User: An arginine on a helix stands out at this site on a cupin domain protein from Betaproteobacteria, beside strands carrying several nonpolar side chains. The binder is an antibody Fv.

The target: MTRDEFLAALASEGFKEIVTVTREPNQSLDTHAHPFEAKALILAGELSIRAGEAEQRYQPGDVFHLPANESHAERYGPAGVTYLVGRK

The starting binder: VH: QVQLVQSGAEVKKPGSSVKVSCKASGYTINSGSISWVRQAPGQGLEYLGIIFLIADIANYNEKFKGRVTITADKSTSTAYMELSSLRSEDTAVYYCARGPPDDDATFGGLDVWGQGTMVTVSS VL: DVVMTQSPLSLPVTLGQPASISCRSSQSLRYDAGTSLLYWFQQRPGQSPRRLIYEASKRDSGVPDRFSGSGSGTDFTLKISRVEAEDVGVYYCMQGLRDPATFGQGTKLEIK

The predicted pose of the binder on its target:
Amino acid sequence: MTRDEFLAALASEGFKEIVTVTREPNQSLDTHAHPFEAKALILAGELSIRAGEAEQRYQPGDVFHLPANESHAERYGPAGVTYLVGRK
Amino acid sequence: QVQLVQSGAEVKKPGSSVKVSCKASGYTINSGSISWVRQAPGQGLEYLGIIFLIADIANYNEKFKGRVTITADKSTSTAYMELSSLRSEDTAVYYCARGPPDDDATFGGLDVWGQGTMVTVSS
Amino acid sequence: DVVMTQSPLSLPVTLGQPASISCRSSQSLRYDAGTSLLYWFQQRPGQSPRRLIYEASKRDSGVPDRFSGSGSGTDFTLKISRVEAEDVGVYYCMQGLRDPATFGQGTKLEIK
């Protein structure tokens, strides 16, 4: 998905805020949740998300979507990760 | 030749609102972003917020959240910034600046700036 | 907010001599392995800011090659190889990675 296609999806889906997230190489974030829904486009590096039993790996151009209050853990690749995220 | 042309200087009373326009010429504001930055007399630059034009989403500096509204009218290639509940410390030159299409910067770019709009808040 | 700290805040320079301005961020500005979202602006007296450098080291079209940017992560430098009279003004660094974008305090360059 291109950046412009992603931004258009955020517009059509009623997202309220855009944030850029950057994470350091080979770090992780233990299981947590957010009170907001998040939809994110990977811009650089890679990210793995574990939600329940499922683990999904994301690379540049990939999109991930987390419902509000969904518990998940994150791991970042050897180049870290940078992603553009819409929140609502 | 890409330009951002802003509305003229304004004198306002405390407690009122001001709406500054920023019209693009040489391109259309249908992608990229428009940021708003102010400069009090003799002071540095302070970021107010940004509108992402494809998403039609505005983000605001928390310092001004609740008082600033940033919008865009794509049909006229014009962005707007409205600041409410004006105080004397809001006296400043207000600039709009472009985050160009195809720039990877998320809150930056600012490759083209408007000429500035002086807003004076006095009783 | 990401704090941007410039040094020096006042920079008197002899015409034709080099100038160097430092900018440090309180957080890494690294977007990816080769890119930091750090910008340099020039504001001449009575004018709007003008972008000189983007992505820490890339010079805008029409900016003289005597201007150069360097650095990555948290430490950045703007250099002017030979200062000219038209270079008088205030120079700002800015980070564009994290919301809100934030500016350094500015460095006033003067010819002595």

How should I read the comparisons?

Advisor: Every complex is a computed model, and every binding outcome is predicted from those models, not measured. Each step is compared with the parent, the best design so far. Binder residues are labelled heavy or light and numbered sequentially along each chain.

User: What happens with heavy isoleucine 54 to leucine plus heavy isoleucine 57 to tryptophan?

Advisor: The variant is expected to be a weaker binder. Both substitutions lie in CDR-H2, one moving a side-chain branch and the other adding a large ring. Neither this variant nor the start has a reliable placement on the target, so contacts cannot explain the result.

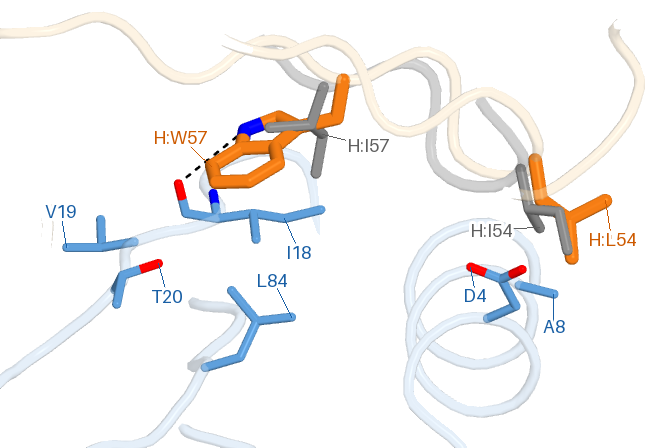
Heavy Leu54 and Trp57 near target Asp4, Ala8 and Ile18, with the old binder overlaid, old side chains gray, new ones orange and target residues blue. Throughout, dashed lines are the polar contacts of just the one model drawn; the text goes by what most predictions agree on, which may be fewer bonds.

User: And heavy alanine 55 to valine with heavy aspartate 103 to tryptophan?

Advisor: A weaker binder is expected again. The pair adds bulk to CDR-H2 and CDR-H3 and removes a negative charge, while the binding geometry stays uncertain.

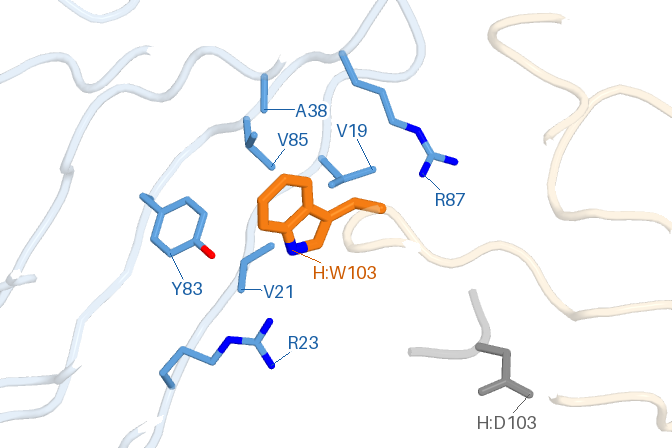
Heavy Trp103 near target Val19, Val21 and Tyr83, with the old binder overlaid.

User: What about heavy isoleucine 54 to asparagine and heavy aspartate 102 to glutamate?

Advisor: This should be a comparable binder by prediction, so the start remains the parent. The model now settles into a pose where heavy Asn54 hydrogen-bonds to target Glu17, while heavy Glu102 in CDR-H3 finds no lasting partner.

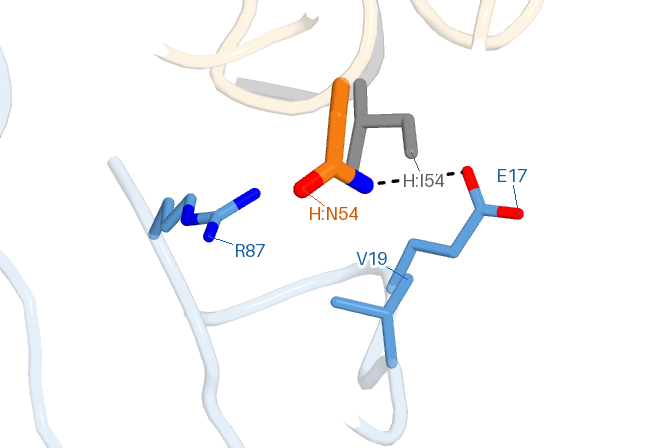
Heavy Asn54 near target Glu17, Val19 and Arg87, with the old binder overlaid.

User: How does light aspartate 32 to methionine fare?

Advisor: It is expected to give a weaker binder. A flexible, nonpolar side chain replaces a CDR-L1 acid, with no dependable pose to interpret.

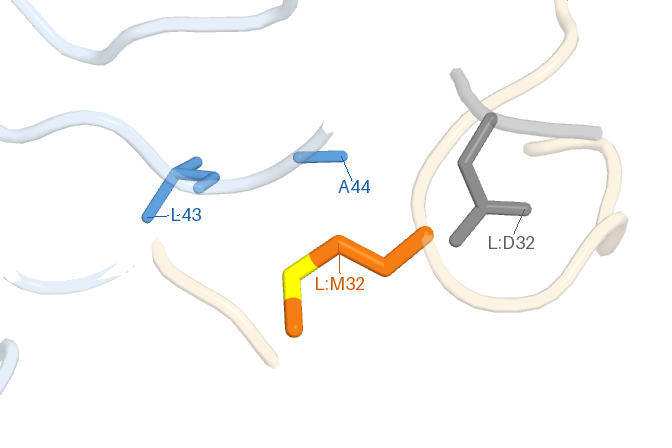
Light Met32 near target Leu43 and Ala44.

User: And light serine 28 to asparagine with light leucine 97 to threonine?

Advisor: Expect a weaker binder. CDR-L1 gains an amide and CDR-L3 loses nonpolar surface, but the placement is unresolved and the two effects cannot be separated.

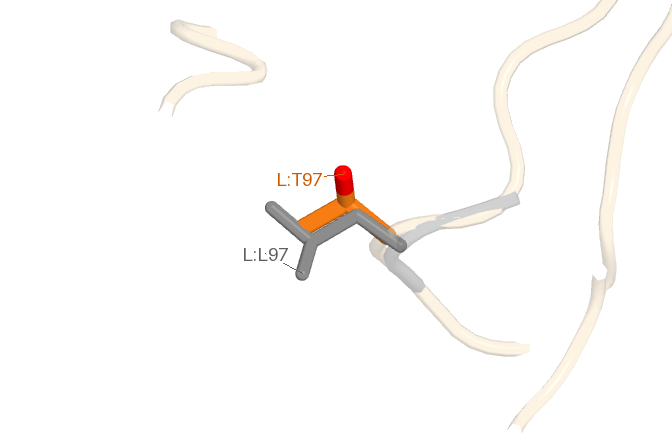
Light Thr97 with the old binder overlaid and no target residue close enough to draw.

User: What does heavy isoleucine 54 to valine do?

Advisor: The expected result is a weaker binder. Valine keeps the branch near the backbone but is one carbon smaller. Its contacts are uncertain.

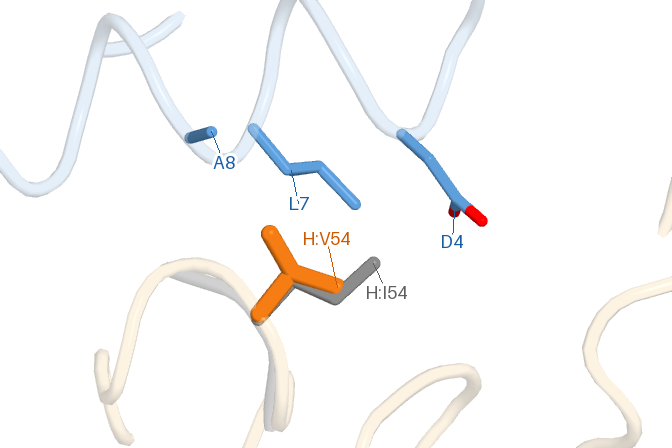
Heavy Val54 near target Asp4, Leu7 and Ala8.

User: And heavy isoleucine 57 to tyrosine?

Advisor: That too is expected to be a weaker binder. As in the earlier pair containing tryptophan, an aromatic ring here brings no clear docking position.

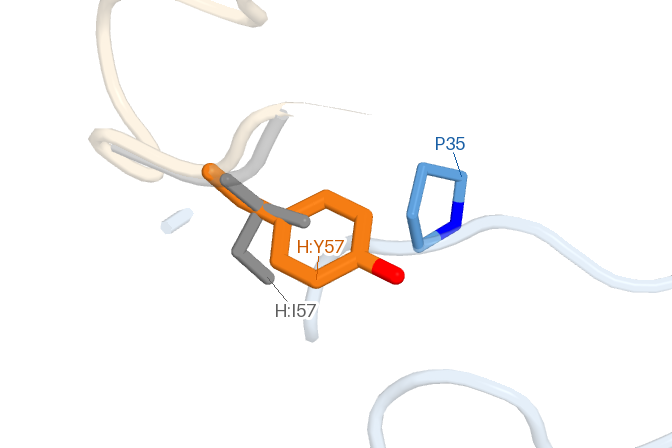
Heavy Tyr57 near target Pro35, with the old binder overlaid.

User: What about heavy asparagine 59 to glutamate?

Advisor: The prediction is a weaker binder. A longer, charged side chain replaces a CDR-H2 amide that can donate hydrogen bonds, though no trustworthy pose shows whether that matters.

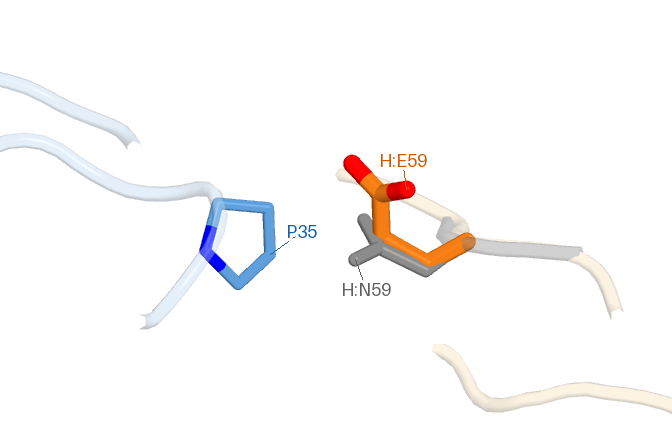
Heavy Glu59 near target Pro35, with the old binder overlaid.

User: How about heavy alanine 105 to serine with light tyrosine 31 to phenylalanine?

Advisor: This variant is expected to be a stronger binder and becomes the parent. Unlike the start, it has a defined pose. Heavy Ser105 in CDR-H3 makes a backbone hydrogen bond to target Arg3, and light Phe31 in CDR-L1 rests against target Leu43 and Thr82. Losing the tyrosine hydroxyl may suit that largely nonpolar patch, but neither substitution can take the credit alone.

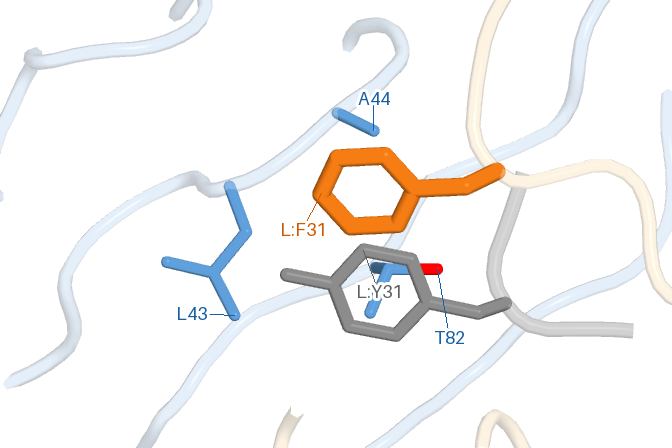
Light Phe31 near target Leu43, Ala44 and Thr82.

User: What does heavy phenylalanine 52 to tyrosine do?

Advisor: A stronger binder is expected, and the substitution is carried forward. This CDR-H2 ring keeps its contact with target Ile18 and now also meets Leu7. Heavy Ile57 gains target Leu7, Leu10 and Ala11, while heavy Ile54 loses target Ala8. Broader packing against the helix plausibly explains the gain, as no hydrogen bond appears for the new hydroxyl.

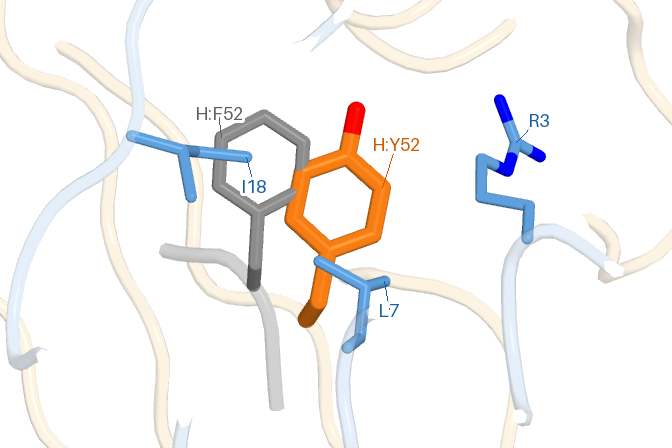
Heavy Tyr52 near target Arg3, Leu7 and Ile18.

User: And light aspartate 99 to leucine?

Advisor: It is expected to be a much weaker binder. The CDR-L3 aspartate only grazes target Val19 and Thr20, yet with leucine the pose becomes unreliable. Such faint contacts do not explain so large a loss.

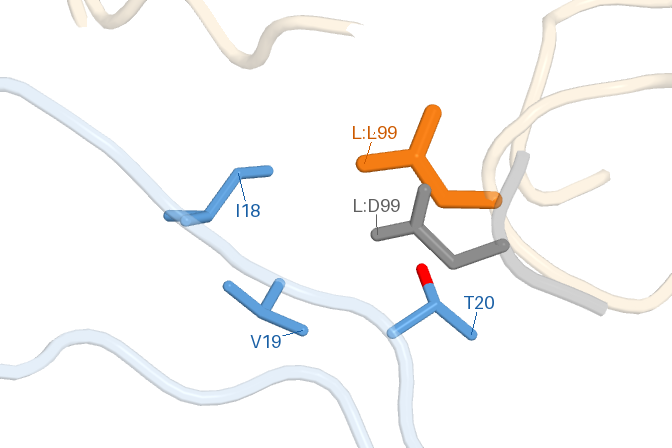
Light Leu99 overlaid on the parent's pose, near target Ile18, Val19 and Thr20.

User: What about heavy tyrosine 52 to valine?

Advisor: Expect a far weaker binder. Tyrosine spans target Leu7 on the helix and Ile18 on a strand, whereas the valine variant has no settled placement. Valine is probably too short to fill the space that either aromatic ring occupies.

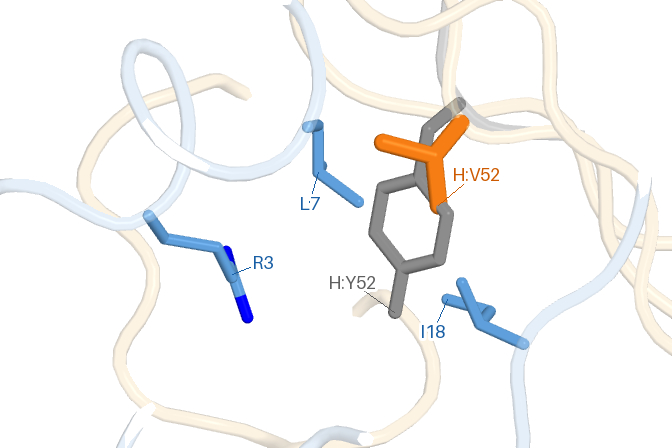
Heavy Val52 overlaid on the parent's pose, near target Arg3, Leu7 and Ile18.

User: How does heavy aspartate 104 to leucine fare?

Advisor: This step is expected to yield a much stronger binder, which becomes the parent. Both side chains at this CDR-H3 position merely brush target Arg3. Elsewhere, heavy Ile54 regains target Ala8, and heavy Ile57 gives up target Leu7, Leu10 and Ala11. These contacts do not account for the size of the gain. Removing one of three consecutive aspartates might ease repulsion within the loop.

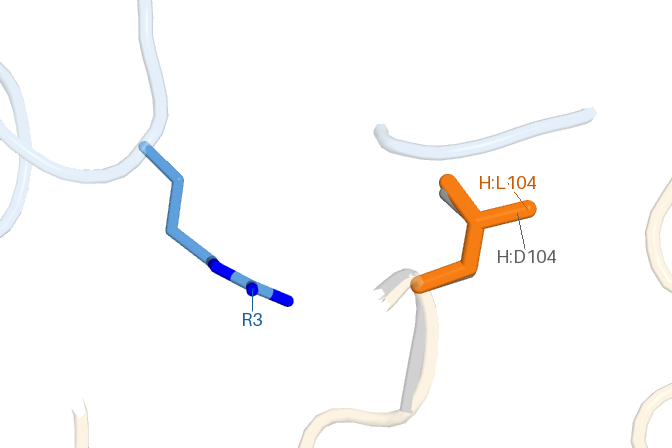
Heavy Leu104 near target Arg3.

User: And heavy alanine 55 to aspartate with heavy phenylalanine 107 to lysine?

Advisor: Together they are expected to make a much weaker binder. In the parent, heavy Ala55 lies against target Leu7, and heavy Phe107 in CDR-H3 against target Thr20. The variant has no reliable pose. Burying charge at either packing position could be costly, but their shares are unknown.

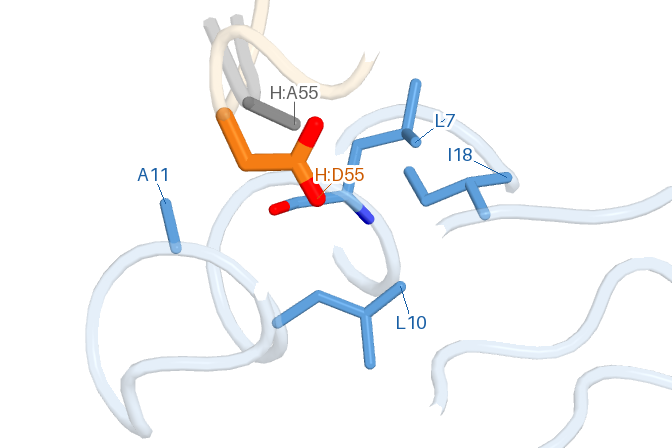
Heavy Asp55 overlaid on the parent's pose, near target Leu7, Leu10, Ala11 and Ile18.

User: What about heavy isoleucine 54 to leucine by itself?

Advisor: A weaker binder is the expectation. Isoleucine fits against target Asp4, Leu7 and Ala8, while leucine only skims Asp4. Heavy Ile57 also trades target Lys16 for Ala11. Since valine fares worse too, on the starting design, nonpolar character alone seems insufficient, and shape probably matters.

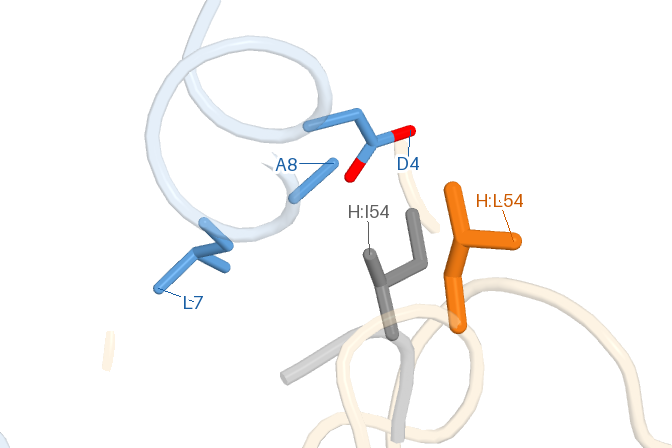
Heavy Leu54 near target Asp4, Leu7 and Ala8.

User: And heavy isoleucine 57 to arginine with heavy leucine 104 to threonine?

Advisor: This is expected to be a far weaker binder. The parent's heavy Ile57 lies along target Lys16, Glu17 and Ile18, and heavy Leu104 hardly reaches target Arg3. The variant cannot be placed with confidence. Arginine may sit poorly beside target Lys16, though losing the leucine could matter as much.

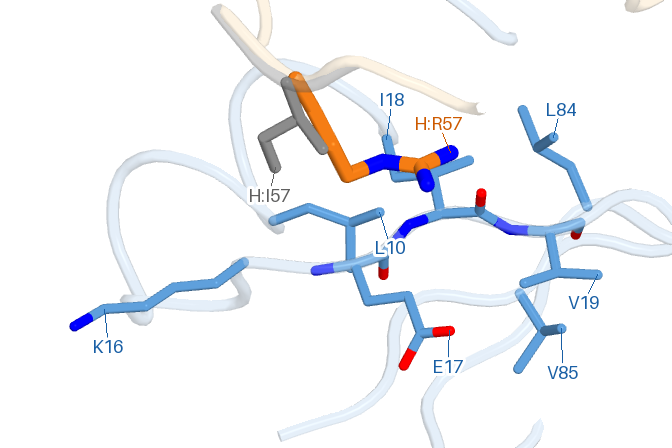
Heavy Arg57 overlaid on the parent's pose, near target Lys16, Glu17 and Ile18.

User: What does heavy alanine 55 to leucine do?

Advisor: The prediction is a much weaker binder. Leucine extends alanine's contact with target Leu7 to Ala8 and Ala11, and heavy Ser105 recovers a backbone hydrogen bond to target Arg3. However, heavy Ile54 loses target Leu7 and heavy Ile57 loses target Glu17. The extra bulk may push its neighbours out of place.

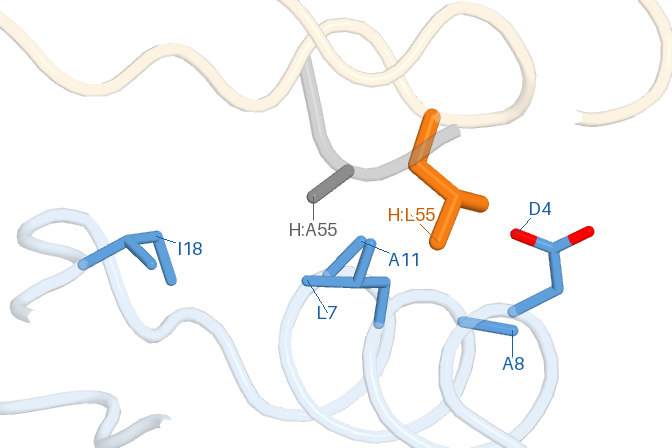
Heavy Leu55 near target Leu7, Ala8 and Ala11.

User: And heavy aspartate 103 to asparagine?

Advisor: It is expected to be a much weaker binder. The backbone hydrogen bond to target Arg3 survives, but heavy Ile54 loses target Leu7, and heavy Ile57 loses target Lys16 and Glu17. A negative charge near the arginine may help position the binder, which would also fit the earlier pair containing heavy Trp103.

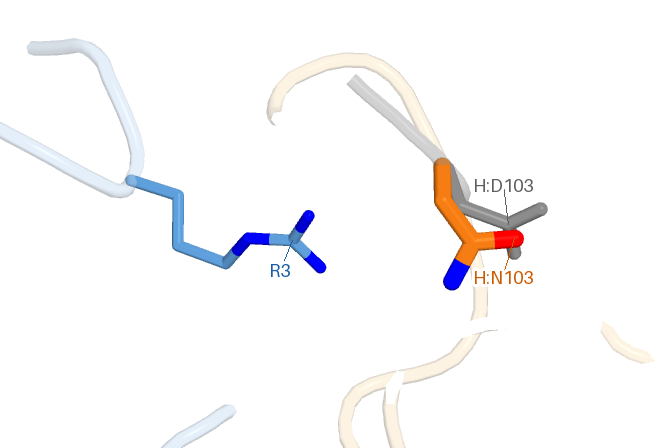
Heavy Asn103 near target Arg3.

User: Which design comes out best, and what does this target want?

Advisor: The best combines heavy Tyr52, Leu104 and Ser105 with light Phe31. It is expected to be a much stronger binder than the start, with a confidently modelled interface.

Its sequence: VH: QVQLVQSGAEVKKPGSSVKVSCKASGYTINSGSISWVRQAPGQGLEYLGIIYLIADIANYNEKFKGRVTITADKSTSTAYMELSSLRSEDTAVYYCARGPPDDLSTFGGLDVWGQGTMVTVSS VL: DVVMTQSPLSLPVTLGQPASISCRSSQSLRFDAGTSLLYWFQQRPGQSPRRLIYEASKRDSGVPDRFSGSGSGTDFTLKISRVEAEDVGVYYCMQGLRDPATFGQGTKLEIK

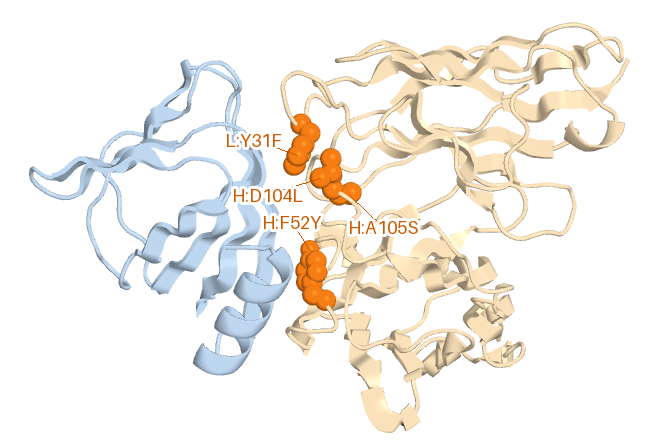
The whole final complex, with the target pale blue, the binder pale orange and side chains that differ from the start as orange spheres.

The predictions favor a closely fitted, mostly nonpolar CDR-H2 over target Leu7 and Ile18. That means tyrosine at heavy 52, isoleucines at heavy 54 and 57, and a small alanine at heavy 55, with heavy Asn59 hydrogen-bonding to the backbone of target Ile18.

In CDR-H3, heavy Pro101 and Asp103 hold target Arg3 through backbone hydrogen bonds, and the models prefer an acid at heavy 103 but leucine at heavy 104. Heavy Thr106 hydrogen-bonds to target Thr20 and touches Leu84, while heavy Phe107 also covers target Thr20.

Light Phe31 supplies a nonpolar ring for target Leu43 and Ala44. Light Leu97 and Arg98 meet target Thr22, the former adding a backbone hydrogen bond and the latter a salt bridge to target Glu24.

The predictions argue against shrinking heavy 52, enlarging heavy 55, putting charges at the nonpolar packing positions, or assuming that a residue with little contact, such as light Asp99, is free to change.